The target is preprotein translocase subunit TatA from Pseudomonadota.

Target sequence: MHESSSIGSNVHNALENYLQDKEWEIVNDGSYISKNSILILKTFLNNLVNDIDEVWGLESGLILDGLYAGTADCIGVYNGKESLIDFKTAKKVKPKEWIEDYFLQCAAYANAHNVMYDTKIEQIVILMVDRNQEYKKFIVNNREFDHYTNKWKQRLIKFHNEVFK

Starting minibinder sequence: MSEEEELKYLISGVRFPEGKSMKEVLEVFEKIAEIPKVEISDDELIVTVKFEGEPFLVDVVDNNMLIVGRSLEEIKKLAKALLKVL

Computed backbone of the complex, before any changes:
């Protein structure tokens, strides 16, 4: 298993537990993975999660052969708005223009969630921490959210027509 | 597309171990399924997949994939097959 995938998994699991008021601390076993997971988790907790006003759902993944499978990290209220909230660990924080694919995936999930659960998610929040504990938040809402929703729907329509024509 | 044809697909997200390039992920799909269509870049892999006769749309970004299909049972079959190899 690569070091970065273990760090990401540790941090995601800890954040999920933190948001559920469960035991969340990562044990420092002296390894690079545990030490960096702890530092990155602290950066999330100190700087990024305070604006989560309410948690309505955390994605409990299906565990497949030791791998965690899920959809969205958190559904809730962020700065007063219904939001899909995603936590990212990265080698280096990225400018917003470089992560449009993340926004498209999040919009796809948010739209499916709205249909399935009768919600009105129109805000995507990505909270990112990198290996140097630099952090950045990205917010997509309103017209920008509609833009990604339309791109996703066009992709889905194209797939449907190609497969079932 | 009309409102009546708003698509009734299910979506499941799957996280897998980091470290594979999009080309390496594509090779995994090619081992287990028919891949009628591929769009690939350094940052994203979009595939149309036929697995055991069932079609899926899969969008891979980093170490996350969204699997779009007609039933959760079929999505789970594809996800399990992929995760054994990824």
């Amino acid at each position: 298993m690569h070091e970065s995938s273990s760090i990401g998994s540790n941090v995601h699991n800890a954040l999920e537990n933190y948001l559920q008021d469960k035991e969340w601390e990562i044990v420092n076993d002296g390894s690079y993975i545990s030490k960096n997971s702890i530092l990155i988790l602290k950066t999330f907790l100190n700087n990024l999660v305070n604006d989560i006003d309410e948690v309505w759902g955390l994605e409990s993944g299906l565990i497949l052969d030791g791998l965690y499978a899920g959809t969205a990290d958190c559904i809730g209220v962020y700065n007063g708005k219904e939001s899909l909230i995603d936590f990212k660990t990265a080698k280096k924080v990225k400018p917003k223009e470089w992560i449009e694919d993340y926004f498209l995936q999040c919009a796809a999930y948010a739209n499916a969630h709205n249909v399935m659960y009768d919600t009105k998610i129109e805000q995507i929040v990505i909270l990112m921490v990198d290996r140097n504990q630099e952090y950045k938040k990205f917010i997509v809402n309103n017209r920008e959210f509609d833009h990604y929703t339309n791109k996703w729907k066009q992709r889905l329509i194209k797939f449907h027509n190609e497969v079932f024509k | 597309m009309s409102e009546e044809e708003e698509l009734k697909y299910l979506i499941s997200g799957v996280r897998f171990p980091e470290g594979k390039s999009m080309k390496e992920v594509l090779e995994v799909f090619e081992k287990i399924a028919e891949i009628p269509k591929v769009e690939i870049s350094d940052d994203e892999l979009i595939v149309t997949v036929k697995f055991e006769g069932e079609p899926f749309l899969v969008d891979v970004v980093d170490n996350n994939m969204l699997i779009v299909g007609r039933s959760l049972e079929e999505i789970k079959k594809l996800a399990k097959a992929l995760l054994k190899v990824l």

The structures here are computed, so every effect on binding is a prediction rather than a measurement.

What happens when the starting binder receives p.Ile11Arg + p.Arg15Tyr + p.Phe56Tyr + p.Leu83Gln?

Prediction: The variant is deleterious, and the starting design remains the running best. The binder adopts a different pose. Its position 11 leaves the target's nonpolar Ala108, Ala112 and Trp152, probably a poor home for a charge, and pairs with target Glu16. Tyr15 loses arginine's salt bridge to target Asp73, and Gln83 loses contact with target Leu64.

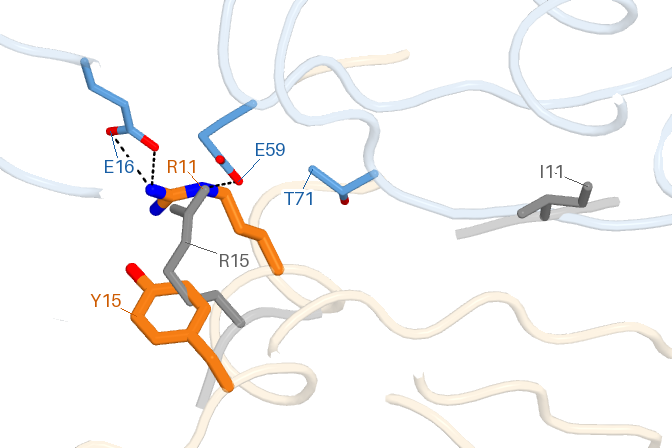
Here p.Ile11Arg + p.Arg15Tyr appear near target Glu16, Glu59 and Thr71, with the old binder overlaid on the new pose (old side chains gray, new orange, target blue). Dashes in these pictures mark polar contacts in a single prediction; a bond that most other predictions lack is treated as absent in the text.

How does p.Glu6Met + p.Gly13Met + p.Pro36Leu fare?

Prediction: The effect is positive, making this variant the running best. Binder position 6, in the first helix, had no steady partner and now rests against target Lys153, Leu156 and Ile157. On the first strand, Met13 trades glycine's backbone hydrogen bond to target Gly70 for packing against target Gln105 and Tyr109. Leu36 only grazes the target. Burying the flexible, nonpolar methionines plausibly helps, though the substitutions arrive together.

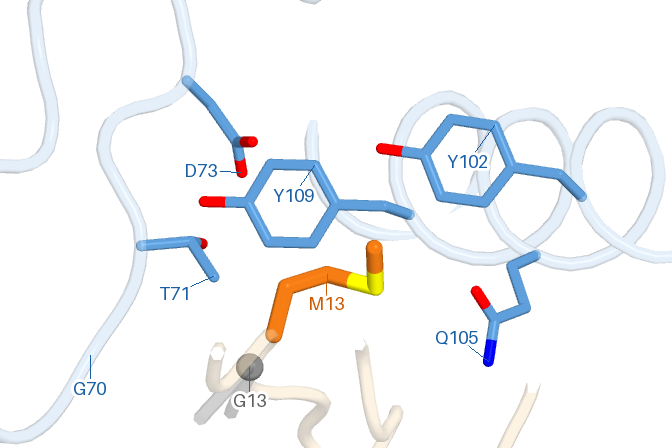
The substitution p.Gly13Met is shown with target Gly70, Gln105 and Tyr109.

What about p.Met1Gln + p.Ile11Trp + p.Met13His + p.Asn64Ser?

Prediction: This is strongly deleterious, and no reliable binding arrangement emerges. In the running best, binder Met1 covers target Leu156, Ile157 and His160, while Asn64 hydrogen-bonds to target Gln105. Polar replacements for the methionines and added bulk at 11 could each be costly.

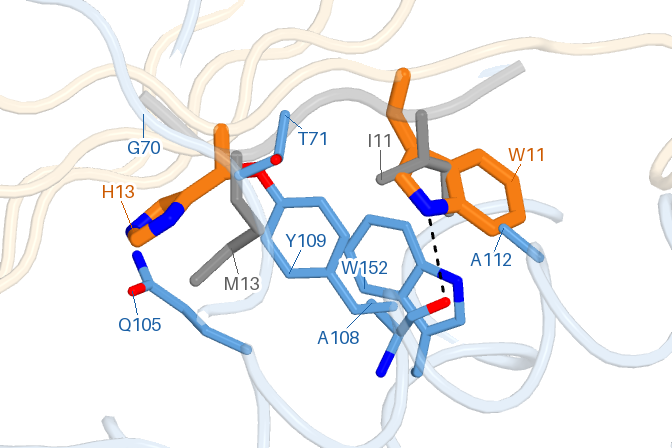
Target Gln105, Tyr109 and Trp152 accompany p.Met13His + p.Ile11Trp.

Where does p.Tyr9Trp + p.Glu44Tyr + p.Leu57Val + p.Val68Ala lead?

Prediction: It greatly destabilizes the complex and is discarded. The pose shifts, and the binder's loop residue 9 loses both its contact with target Phe159 and its hydrogen bond to target His160. Tyr44 cannot keep the salt bridge to target Arg155. Val57 slips off target Trp152, although Ala68 still reaches it. Reshaping these side chains together may spoil the fit.

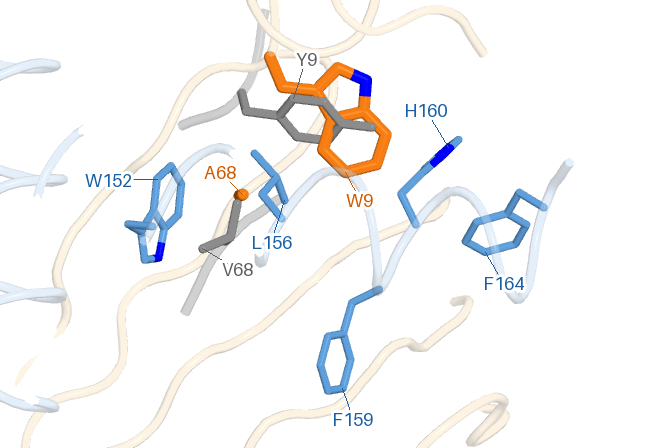
This view places p.Tyr9Trp + p.Val68Ala among target Trp152, Leu156, Phe159 and His160.

What does p.Phe56Leu do alone?

Prediction: It is beneficial and joins the running best. Either side chain on the binder's fourth strand merely brushes target Phe159. Elsewhere, binder Glu54 gains contact with target Phe164 and binder Glu39 loses its salt bridge to target Lys158. The contacts do not clearly explain the gain.

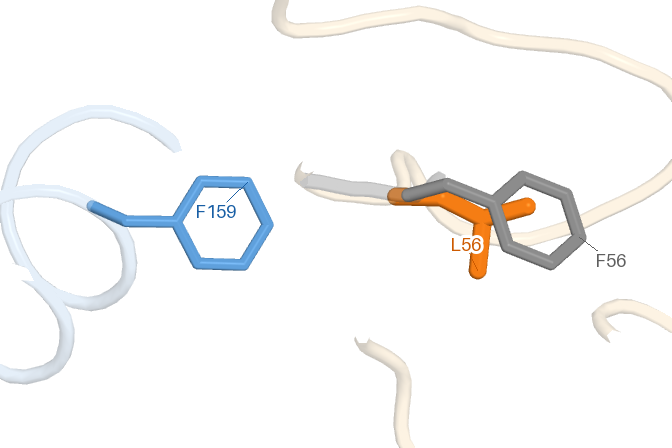
The substitution p.Phe56Leu appears beside target Phe159.

Does shortening an acidic side chain, p.Glu44Asp, matter?

Prediction: The change is neutral, so Glu44 stays. Both acids on the binder's third strand pair with target Arg155 while lying near the like charge of target Asp101.

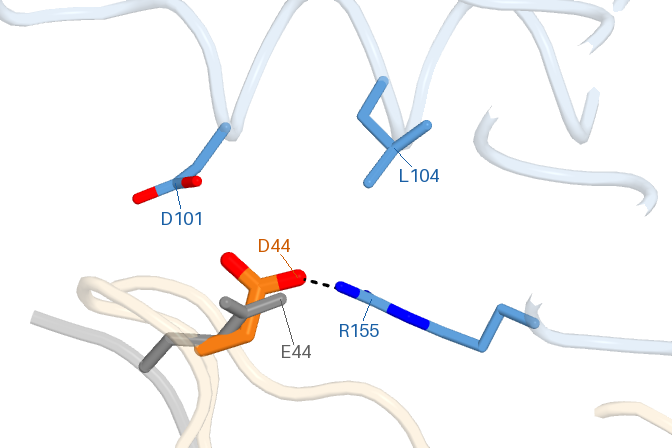
Target Asp101 and Arg155 are drawn with p.Glu44Asp.

And p.Leu56Val?

Prediction: This too is neutral, and Leu56 is retained. Valine, like leucine, hardly meets target Phe159, so little changes at the interface.

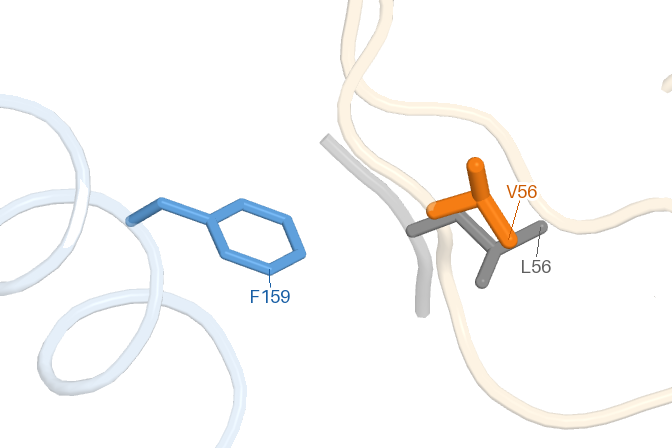
The view shows p.Leu56Val and target Phe159.

What follows from p.Leu7Ile + p.Val61Lys + p.Lys76Ala + p.Ala79Tyr?

Prediction: The effect is strongly negative, leaving the running best unchanged. Binder Val61 nestled against target Asp101, Tyr102 and Gln105; in a shifted pose, lysine keeps only Asp101. A compact nonpolar group may suit this spot better. Ile7 also loses target Val115, while binder positions 76 and 79 were marginal already.

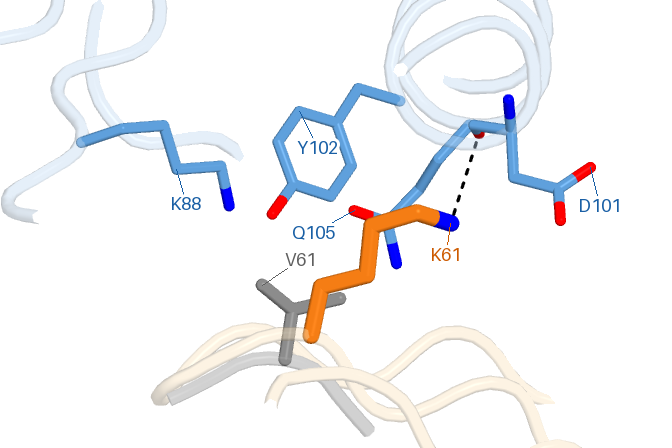
With the old binder overlaid on the new pose, p.Val61Lys is shown near target Asp101, Tyr102 and Gln105.

How does the complex respond to p.Arg15Ala + p.Leu56Ser + p.Asp59Gly + p.Lys76Ala?

Prediction: It is severely destabilized, with no dependable pose, and the variant is dropped. Binder Arg15 had formed salt bridges with target Asp73 and Asp86, and binder Asp59 with target Arg155. Removing these complementary charges is a plausible cause, as is putting flexible glycine into a strand.

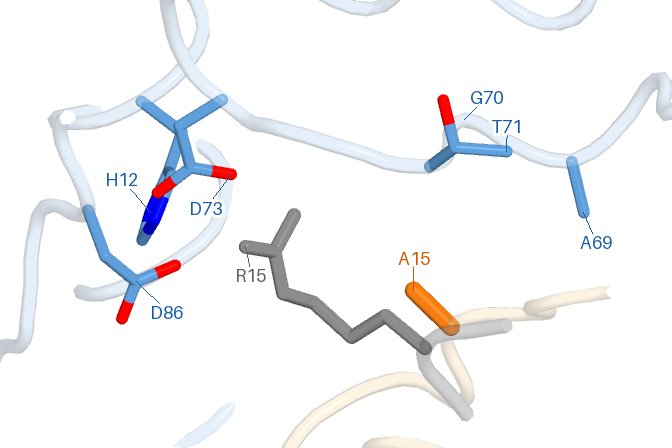
Target His12, Asp73 and Asp86 are shown around p.Arg15Ala.

What does p.Glu44Tyr do by itself?

Prediction: It is neutral and is not kept. The binder gives up a salt bridge to target Arg155 but also sheds a charge beside target Asp101, and these effects may cancel. This substitution alone therefore does not explain the earlier loss in combination.

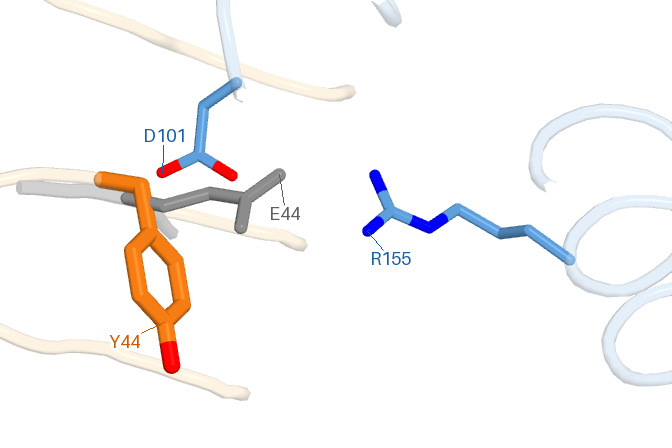
The substitution p.Glu44Tyr is drawn with target Asp101 and Arg155.

Now consider p.Leu7Ser + p.Ile11Trp + p.Lys37Phe + p.Leu57Met: which way does it go?

Prediction: The combination is deleterious and is set aside. Binder Trp11 keeps isoleucine's partners, adds target Leu156 and hydrogen-bonds to the backbone of target Ala108. Met57 preserves leucine's contacts. However, Ser7 loses target Val115, Phe37 lacks lysine's salt bridge to target Glu162, and binder Leu66 leaves target Gln105. Extra contacts at one position do not guarantee a better complex.

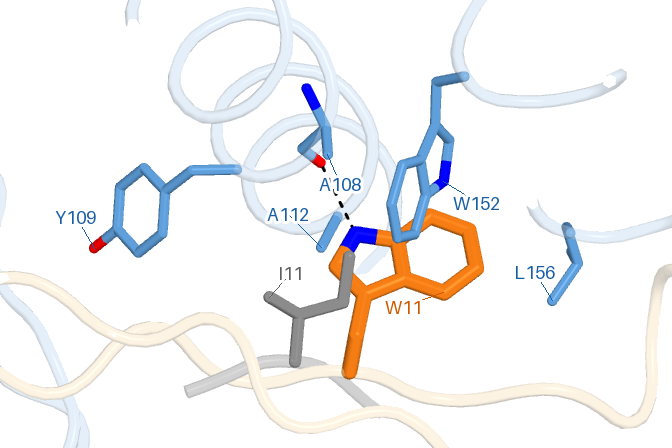
Target Ala108, Ala112, Trp152 and Leu156 frame p.Ile11Trp.

What is the effect of p.Arg15Tyr + p.Val61Ala + p.Val68Phe?

Prediction: It is markedly negative, so the running best stands. Binder Tyr15 hydrogen-bonds to target Lys88 but cannot replace the salt bridges to the target's aspartates. Ala61 loses target Tyr102 and Gln105, and Phe68 moves from target Trp152 to Leu156. The valines may be the right size, though neither is tested alone.

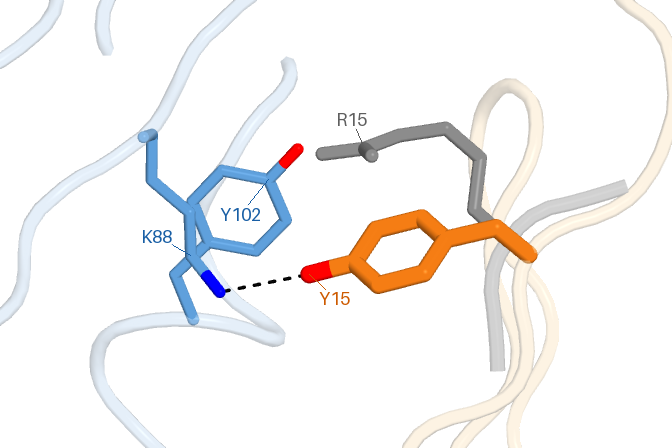
Here p.Arg15Tyr appears near target Lys88 and Tyr102, with the old binder overlaid on the new pose.

What comes of p.Met6Glu + p.Met13Arg + p.Leu56Phe?

Prediction: The variant is strongly deleterious and goes no further. Binder Glu6 loses methionine's packing. Arg13 pairs with target Asp73 and Asp86, but approaches the positive target Lys88 and leaves target Gln105. Binder Arg15 meanwhile loses target Asp73, suggesting that the arginines compete. Position 56 stays peripheral.

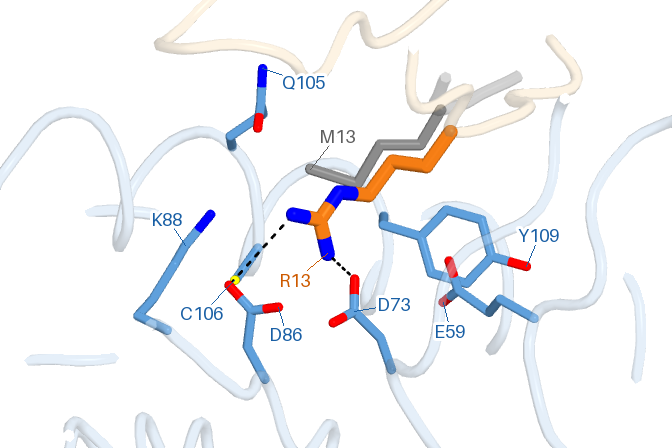
The substitution p.Met13Arg is shown among target Asp73, Asp86, Lys88 and Tyr109.

And if p.Met6Glu is made alone?

Prediction: It destabilizes the complex, so Met6 stays. Glutamate abandons target Lys153, Leu156 and Ile157, and the binder's nearby Met1 and Leu7 lose contacts too. This isolates a contribution from Met6, which probably anchors the first helix on a largely nonpolar patch.

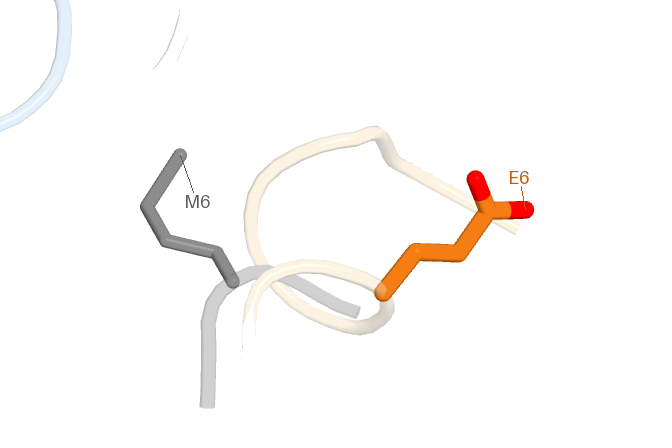
With the old binder overlaid on the new pose, p.Met6Glu has no target residue close enough to draw.

How about p.Ser12His + p.Glu18Phe + p.Glu39Gln + p.Leu66Arg?

Prediction: This is highly deleterious, yields no credible pose and is rejected. Binder positions 12, 18 and 39 had little or no target contact, whereas Leu66 lay against target Gln105 and Trp152. Burying a charge there is the likeliest problem, though it is not isolated.

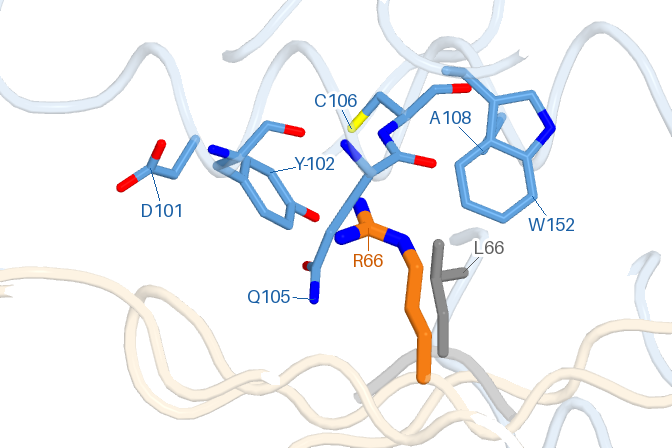
Overlaid on the earlier design's pose, p.Leu66Arg is shown near target Gln105 and Trp152.

What results from p.Leu7Ser + p.Ile11Val + p.Lys37Ser + p.Asn64Thr?

Prediction: The complex is stabilized, and this becomes the running best. Binder Val11 keeps target Ala112 and exchanges Ala108 and Trp152 for Tyr109. Ser37 loses the salt bridge to target Glu162 but removes a positive charge near target Lys158, which now pairs with binder Glu39. Thr64 preserves asparagine's contacts, and Ser7 only skims target Val115. Better fit or charge balance could be responsible; no single substitution can be credited.

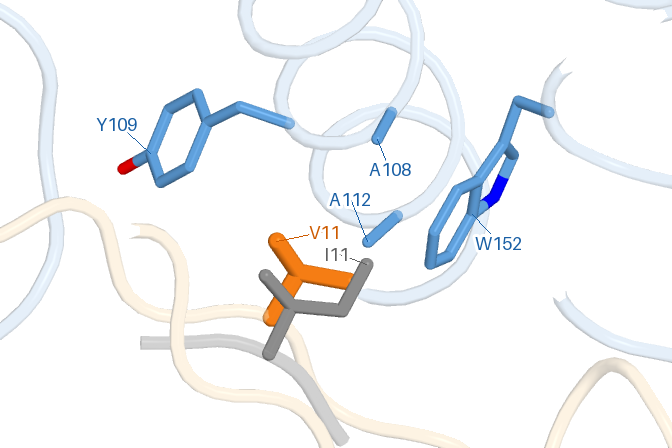
Target Ala108, Tyr109, Ala112 and Trp152 surround p.Ile11Val.

What does p.Met65Ile change?

Prediction: Its effect is neutral, and Met65 remains. Both side chains on the binder's fifth strand scarcely reach target Gln105.

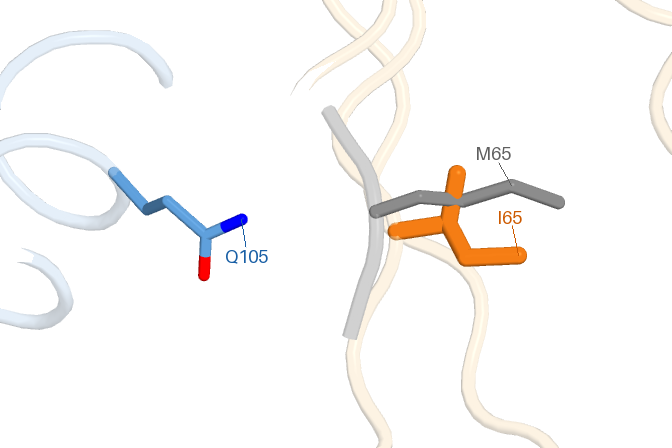
The substitution p.Met65Ile appears with target Gln105.

The best design overall carries p.Glu6Met + p.Leu7Ser + p.Ile11Val + p.Gly13Met + p.Pro36Leu + p.Lys37Ser + p.Phe56Leu + p.Asn64Thr. It is predicted to bind far better than the start, with a confidently modeled interface.

Final sequence: MSEEEMSKYLVSMVRFPEGKSMKEVLEVFEKIAEILSVEISDDELIVTVKFEGEPLLVDVVDNTMLIVGRSLEEIKKLAKALLKVL

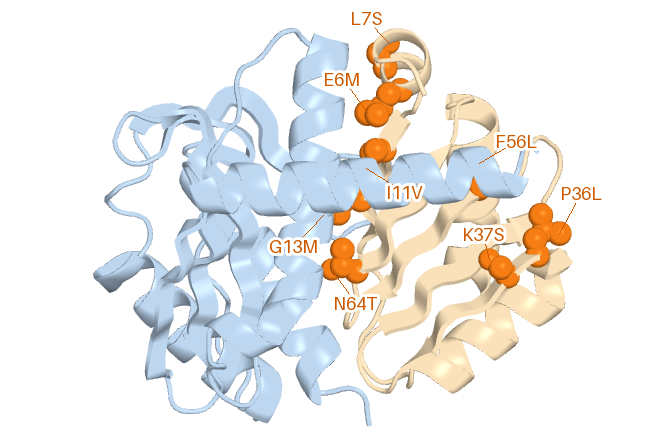
The whole final complex shows the target in pale blue, the binder in pale orange and side chains that differ from the start as orange spheres.

The predictions favor nonpolar coverage of the target's helices. Binder Met1, Met6 and Tyr9 cover the region around target Leu156 and His160, with Met6 the best supported individually. Binder Val11 and Met13 meet target Tyr109; Leu57, Leu66 and Val68 meet target Trp152; and Val61 meets target Tyr102. Around this core, the models favor a positive binder residue 15 facing target Asp73 and Asp86, and an acidic residue 59 facing target Arg155. Binder positions 44 and 65 tolerate the alternatives tried, and 56 does best with leucine or valine. Avoid glutamate at binder position 6 and, on the weaker evidence of combined substitutions, charges at 11, 13, 61 or 66, tryptophan at 11, and the loss of Arg15.